Target, an HDOD domain-containing protein from Pseudomonas: MSLDDPKLSPLTFRAWSGYNNAGIAAVAIGSVLRHTRSLSLAKALLIMPIVMHSEMTKFLASERTRSREVASLLAIRPDFVANFDRRFHSSLAHSVNAIQLLHQLGYLNFDTVLTETTPFVVSKEFGKRAALIAKASSEIAHLLQTSEDDLYLNLRVEL

Starting design, a 64-residue minibinder: MKNVKKFFLKEFKKIAFSKNMSEKDIYKLVKLLLKILDMDRKGKSKKEIEKVAKKYIKELKKSQ

This is the structural model for those sequences.
């Protein structure tokens, strides 16, 4: 039933997100894409490791933390990057599966970059974690505006 | 070398998005892709990039 629906339903999402990190990644990537015209694959793969850190997500969802570059954020909260590389590598496959799912369901197109096709909307039935991620997504999109080189350097990702 | 990014991303999409790959295989493929894209961005030599690209092509062929 869930695969016949081009939209990610609240019931399908709750079952998915309770047992599947790809569902959480789909919410995160879909929500961030609402705030940007396009997003490179390298940048999209940074989203799940951000939202895996609950304190970082709460900080980015706060009204007091708007419009920061990643270097400025990490100068204030270096703890957010302490194990980012581990979060990045553990989430890579989940992020790719989430992008594939969003593509299959018609929320994004992927040629050389990801572009939004249908807005991914998070409702209350998605749960509190999804709502928090949606609240943080505008600031996450802003953080991703710097170059891929700066992002990967500052977030200490080792490829 | 302007076509490096477009070529490798198109090949990645064709394989990863059209097949039900294991998480382990997805991880291997995307990590090699990101390495190639990073090396290209940093101006690494054509020879160095080709070494990693050969591993990427080999990994792609395993899923065909």
């Amino acid at each position: 039933m869930s695969l016949d629906d081009p939209k990610l339903s609240p019931l399908t999402f709750r079952a998915w997100s309770g047992y599947n990190n790809a569902g959480i990644a789909a919410v995160a990537i879909g929500s961030v894409l609402r705030h940007t015209r396009s997003l490179s694959l390298a940048k999209a793969l940074l989203i799940m490791p951000i939202v895996m850190h609950s304190e970082m997500t709460k900080f980015l969802a706060s009204e007091r933390t708007r419009s920061r570059e990643v270097a400025s954020l990490l100068a204030i909260r270096p703890d957010f990057v302490a194990n980012f590389d581990r979060r990045f590598h553990s989430s890579l496959a989940h992020s790719v599966n989430a992008i594939q799912l969003l593509h299959q369901l018609g929320y994004l197109n992927f040629d050389t970059v990801l572009t939004e096709t249908t807005p991914f909307v998070v409702s209350k039935e998605f749960g509190k974690r999804a709502a928090l991620i949606a609240k943080a997504s505008s600031e996450i999109a802003h953080l991703l505006q710097t170059s891929e080189d700066d992002l990967y350097l500052n977030l200490r990702v080792e490829l | 070398m302007k076509n490096v990014k477009k070529f490798f991303l198109k090949e990645f999409k064709k394989i990863a998005f059209s097949k039900n790959m294991s998480e382990k295989d997805i991880y291997k493929l995307v990590k090699l892709l990101l390495k190639i894209l990073d090396m290209d961005r940093k101006g690494k030599s054509k020879k160095e990039i080709e070494k990693v690209a050969k591993k990427y092509i080999k990994e792609l062929k395993k899923s065909q």

The site was a largely helical face of the target, with a hydrophobic stretch formed by Leu41, Leu45, Leu92, Val96, Ile99 and Phe110. Polar residues such as His89, Asn97 and Gln100 bordered it, and the acidic Glu148 and Asp149 lay at one end. The binder met this face with two helices, the first reaching toward the target's Phe110 and Thr112, the second running from its His94 past His89 to the acidic pair. Nothing was tested in the lab, so all structures and effects on binding here are a model's predictions.

The first step, Leu9Gln/Arg41Asp, was predicted to diminish binding sharply. In the binder's first helix, Leu9 had rested against the target's Leu41, Phe110 and Thr112; glutamine kept only Thr112, adding a hydrogen bond to its backbone. In the second helix, Arg41 had formed salt bridges with the target's Glu148 and Asp149, whereas aspartate put a negative charge beside Asp149. Lost hydrophobic contact and charge repulsion were both plausible causes, and the starting design was kept.

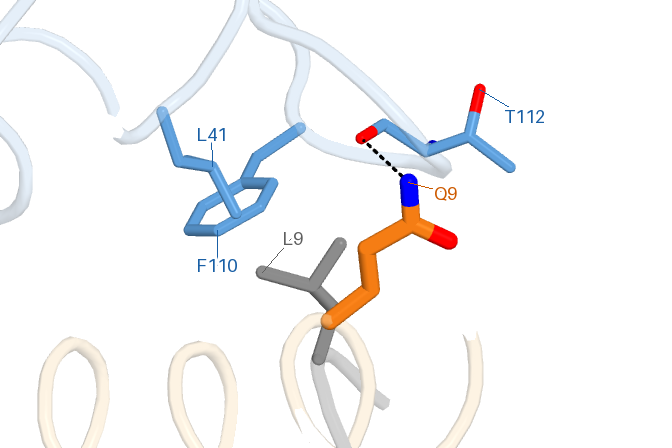
Leu9Gln near the target's Leu41, Phe110 and Thr112, with the old side chain gray, the new one orange and target residues blue. Only one of the repeated predictions is pictured each time, with dashes for its possible hydrogen bonds; only those that persist from model to model count as bonds in the text.

For Lys31Trp/Lys35Arg, the predicted effect was strongly negative. These second-helix lysines had lain against the target's His89 and Leu159, respectively. The edited binder could not be placed reliably, leaving no new contacts to examine. Tryptophan is far bulkier than lysine and may have fitted poorly, but its effect could not be separated from the arginine's.

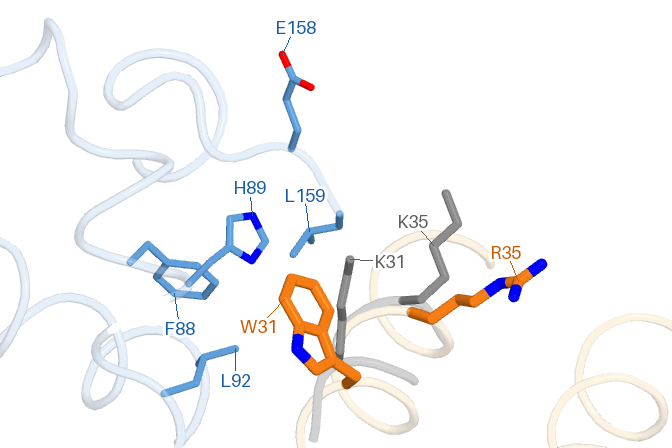
Lys31Trp/Lys35Arg with the target's Phe88, His89, Leu92, Glu158 and Leu159.

Leu34Tyr gave a much lower predicted affinity. The binder's Leu34 had sat in a hydrophobic pocket made of the target's Ala42, Leu45, Phe88 and Leu159. With tyrosine, no dependable binding arrangement emerged, perhaps because the pocket had too little room for a rigid aromatic ring.

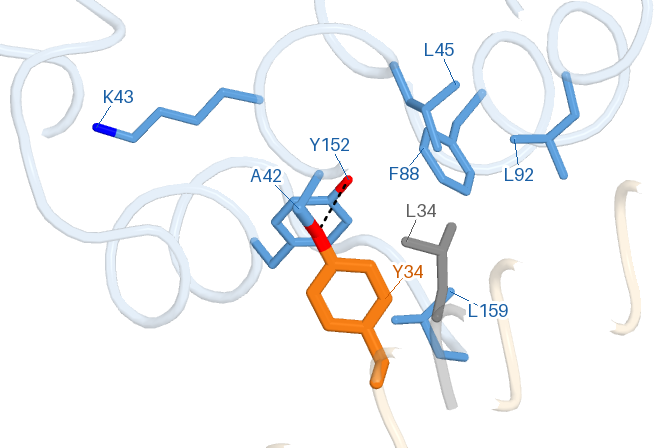
Leu34Tyr among the target's Ala42, Leu45, Phe88, Tyr152 and Leu159.

Phe12Leu/Lys35Leu was predicted to impair binding severely. The ring of the binder's Phe12 had spanned the target's Leu41, Val96 and Phe110, while its Lys35 touched the target's Leu159. The position of the edited binder was uncertain. A smaller side chain at 12 may have left the hydrophobic surface underfilled, although the edit at 35 could also have been responsible.

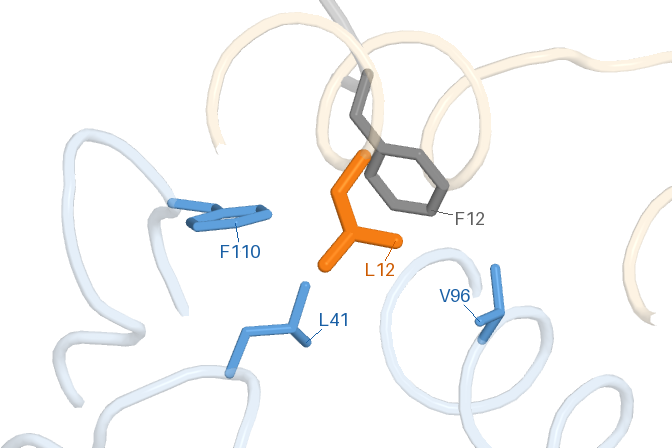
Phe12Leu beside the target's Leu41, Val96 and Phe110.

With Val30Ile, predicted affinity fell steeply. The binder's Val30 had nestled against the target's Leu92 and Val96. Isoleucine kept both and also reached Leu45, while the binder's Lys6 lost touch with the target's Thr112. These contacts did not explain so large a loss; possibly the extra methyl group crowded a close fit.

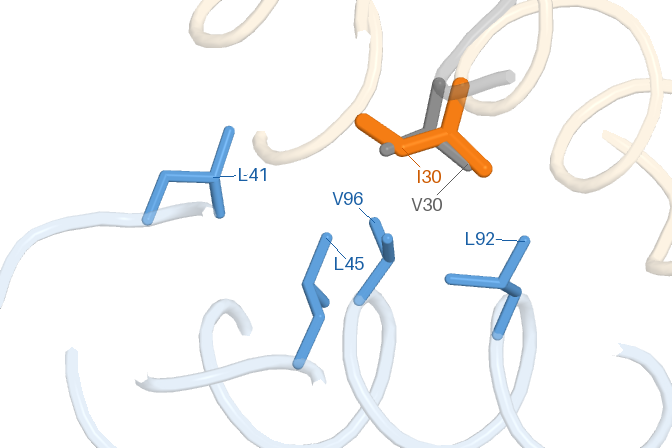
Val30Ile with the target's Leu41, Leu45, Leu92 and Val96.

Ala16Val was predicted to boost binding. In the binder's first helix, Ala16 had only grazed the target's Gln100. Valine brushed Val96 as well, while the binder's Asp38 lost contact with the target's Leu159. The contacts changed little, but a slightly larger hydrophobic side chain may have filled spare room. This became the best design so far, and Val16 was carried forward.

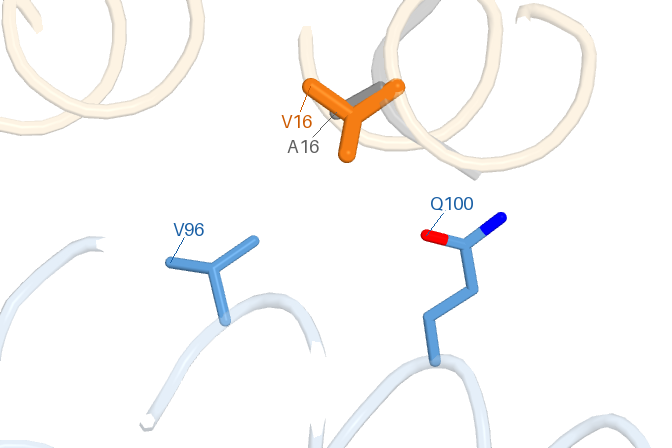
Ala16Val next to the target's Val96 and Gln100.

The predicted effect of the next step, Leu33Phe, was negative. The binder's Leu33, in the second helix, had scarcely reached the target's Leu41, whereas phenylalanine pressed against Leu41, Ala42 and Leu45. The binder's Lys5 also gained a salt bridge to the target's Glu148. However, the binder's Leu9 lost contact with the target's Phe110, and its Lys13 lost a hydrogen bond to that residue's backbone. The ring may have made room for itself by shifting the first helix, and the edit was dropped.

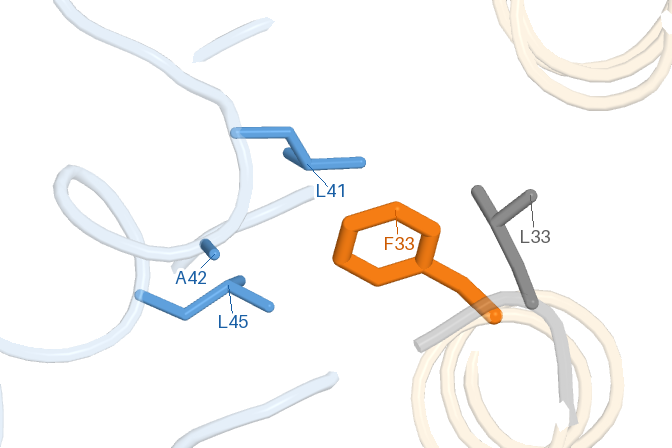
Leu33Phe with the target's Leu41, Ala42 and Leu45.

Glu23Asp left predicted affinity essentially unchanged. Near the start of the binder's second helix, Glu23 had touched the target's Ala93 and hydrogen-bonded to His94. The shorter aspartate stayed on Ala93 and bonded to Asn97 instead, apparently an even trade. The best design so far retained glutamate.

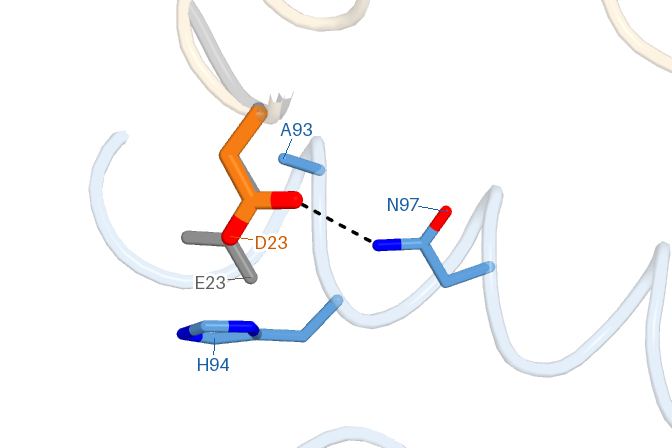
Glu23Asp near the target's Ala93, His94 and Asn97.

Tyr27Phe was predicted to diminish binding greatly. The binder's Tyr27, in the second helix, had lain against the target's His89 and Leu92 and hydrogen-bonded to His89. Phenylalanine gave no trustworthy complex. Since the edit removed only the hydroxyl group, that hydrogen bond probably helped anchor the helix.

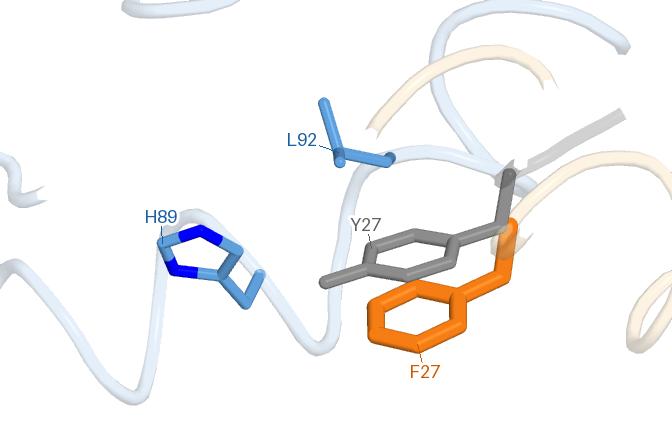
Tyr27Phe beside the target's His89 and Leu92.

Predicted affinity was also far lower with Leu34Phe. In the best design so far, the binder's Leu34 contacted the target's Ala42, Leu45 and Leu159, and replacing it left the binding mode unresolved. Phenylalanine lacks a hydroxyl yet fared like tyrosine, suggesting that the ring's size or shape was the obstacle in this pocket.

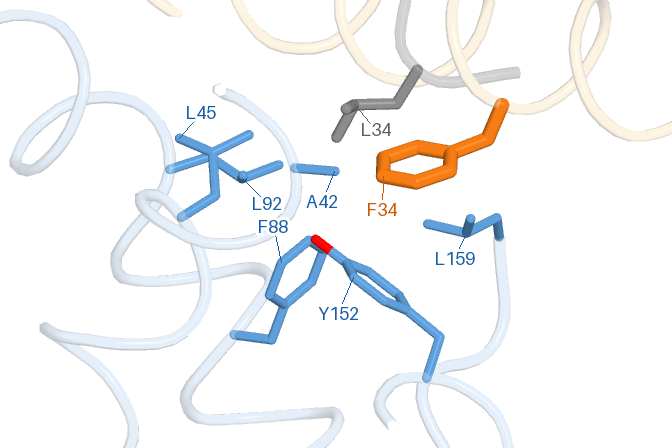
Leu34Phe among the target's Ala42, Leu45, Phe88, Leu92 and Leu159.

Tyr27Leu had a large negative predicted effect. Leucine offered neither the ring that had lain on the target's His89 and Leu92 nor the hydroxyl for bonding to His89, and the binder found no reliable placement. Together with the phenylalanine result, this suggested that hydrophobic bulk alone was insufficient at the binder's position 27.

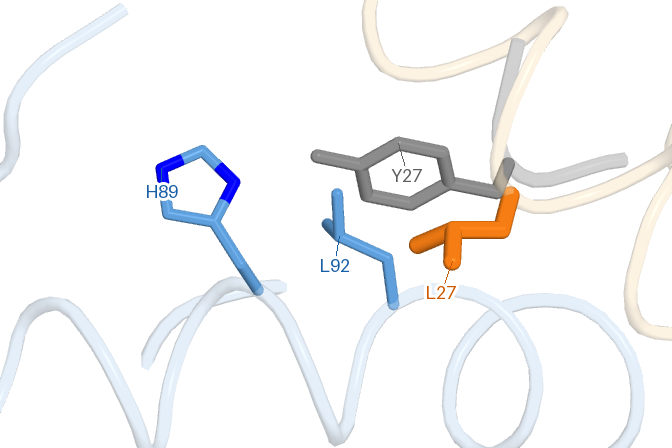
Tyr27Leu with the target's His89 and Leu92.

Phe17Thr/Val30Met was predicted to impair binding substantially. The binder's Phe17, in the first helix, had covered the target's Ile99, Gln100, His103 and Phe110; the small threonine only skimmed Gln100 and Phe110. Methionine kept valine's contacts with the target's Leu92 and Val96, but the binder's Lys13 lost its hydrogen bond to the target's Phe110. Removing the ring was a plausible cause, though enlarging residue 30 had already been unfavorable with isoleucine.

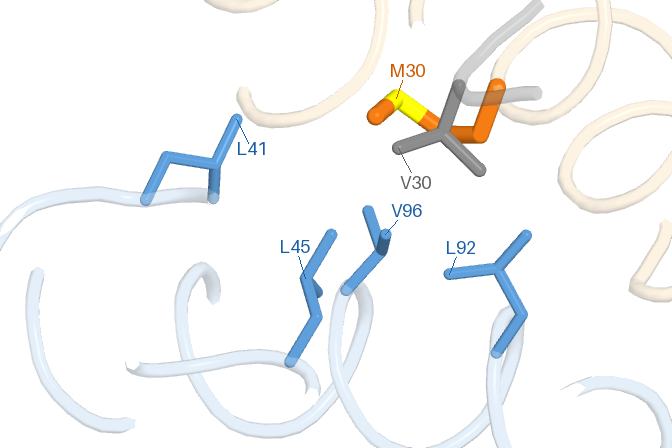
Val30Met near the target's Leu41, Leu45, Leu92 and Val96.

Ile26Arg lowered predicted affinity. The binder's Ile26, in the second helix, had rested on the target's Ala93 and Val96. Arginine kept Val96, gave up Ala93 and hydrogen-bonded to Asn97 and Gln100. Meanwhile, the binder's Lys13 switched its hydrogen bond from the backbone of the target's Phe110 to that of Asp111. The new polar bonds may not have made up for this rearrangement, and the edit was not kept.

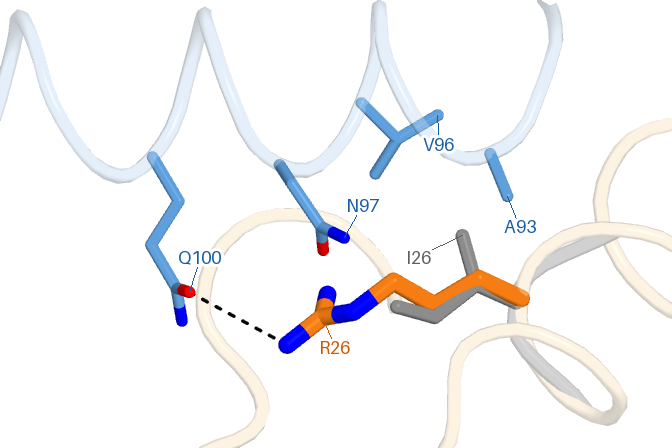
Ile26Arg with the target's Ala93, Val96, Asn97 and Gln100.

For Lys13Arg/Ile26Lys, the predicted effect was positive. Arg13 preserved the old lysine's contact with the target's Phe110 and the hydrogen bond to its backbone. Lys26 gave up the target's Ala93 and Val96 for a hydrogen bond to Asn97. Along the binder's first helix, Phe8, Phe12 and Val16 gained contact with the target's Leu41, Leu45 and Gln100, respectively, while Lys6, Leu9 and Phe17 lost some contact. Unlike Ile26Arg, this pair reached Asn97 with the Phe110 bond intact, which may have mattered, but neither edit was tried alone. Both were carried forward.

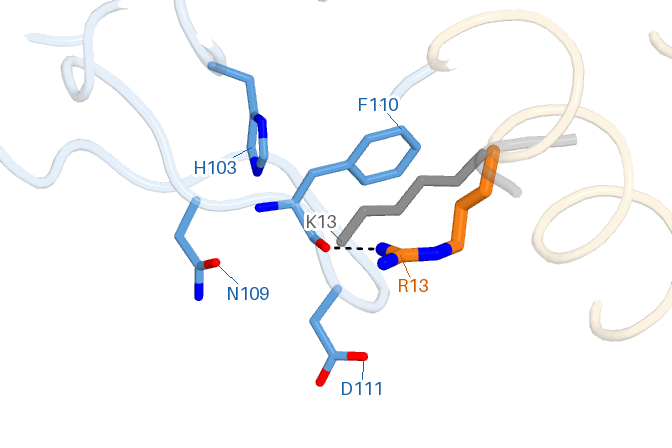
Lys13Arg beside the target's His103, Asn109, Phe110 and Asp111.

Leu9Ile/Glu23Leu was predicted to improve binding. Isoleucine held the same contacts with the target's Leu41 and Thr112 as leucine. The binder's Glu23, by then hydrogen-bonded to the target's Asn97, gave way to a leucine lying against Ala93 and His94. Nonpolar contact may have suited this spot better than a carboxylate, although the gain could not be assigned to either edit. Both joined the best design so far.

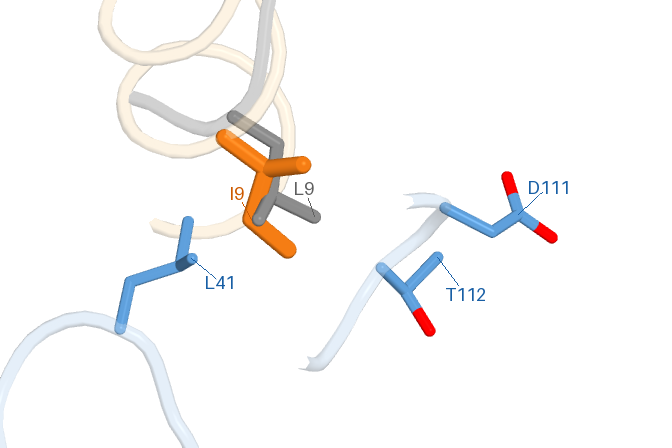
Leu9Ile with the target's Leu41, Asp111 and Thr112.

Leu33Phe, tried again on this updated design, gave a much lower predicted affinity. The binder's Leu33 had no persistent contact with the target here, and phenylalanine left the complex poorly defined. As before, the ring may have disturbed how the helices sat, so leucine stayed.

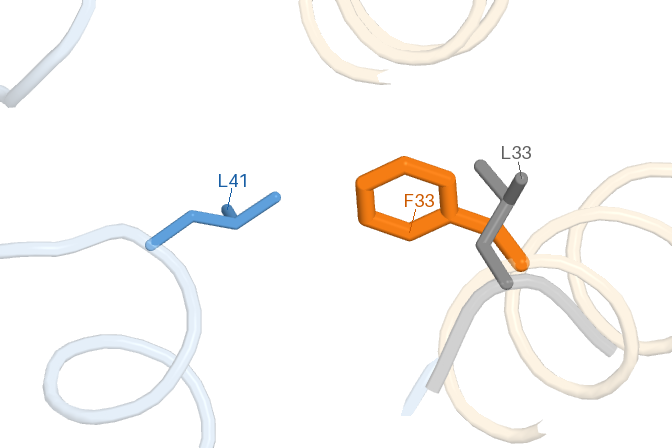
Leu33Phe near the target's Leu41.

The best design overall carried Leu9Ile/Lys13Arg/Ala16Val/Glu23Leu/Ile26Lys, with a confidently modelled interface and a much higher predicted affinity than the start.

Final design: MKNVKKFFIKEFRKIVFSKNMSLKDKYKLVKLLLKILDMDRKGKSKKEIEKVAKKYIKELKKSQ

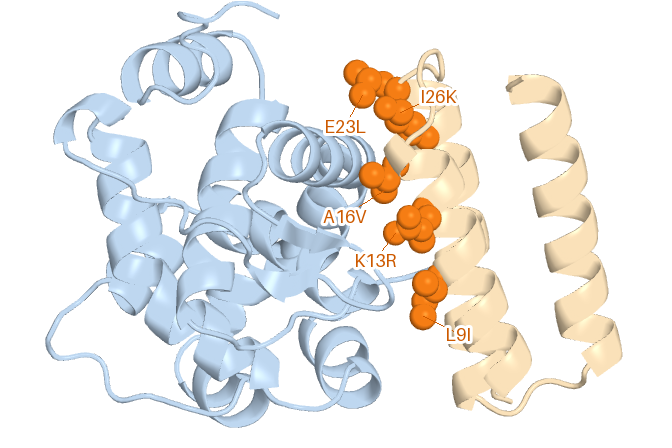
The whole final complex, with the target pale blue, the binder pale orange and side chains that differ from the start as orange spheres.

Overall, the predictions favored closely fitted hydrophobic side chains flanked by specific polar contacts. In the binder's second helix, the clearest preferences were tyrosine at 27 for bonding to the target's His89, valine at 30 against its Leu92 and Val96, and leucine at 34 in the pocket by its Leu45, Phe88 and Leu159. In the first helix, valine was favored over alanine at 16, near the target's Ile99, Gln100 and Phe110.

Paired edits gave less certain support for the binder's other interface positions: an aliphatic residue at 9, phenylalanines at 12 and 17 around the target's Phe110, arginine at 13 bonding to that residue's backbone, leucine at 23, lysine at 26 for the target's Asn97, and arginine at 41 facing its Glu148 and Asp149. The predictions argued against aromatic rings at binder positions 33 and 34, a larger residue at 30, arginine at 26, loss of the hydroxyl at 27 and, more tentatively, added negative charge near the acidic pair.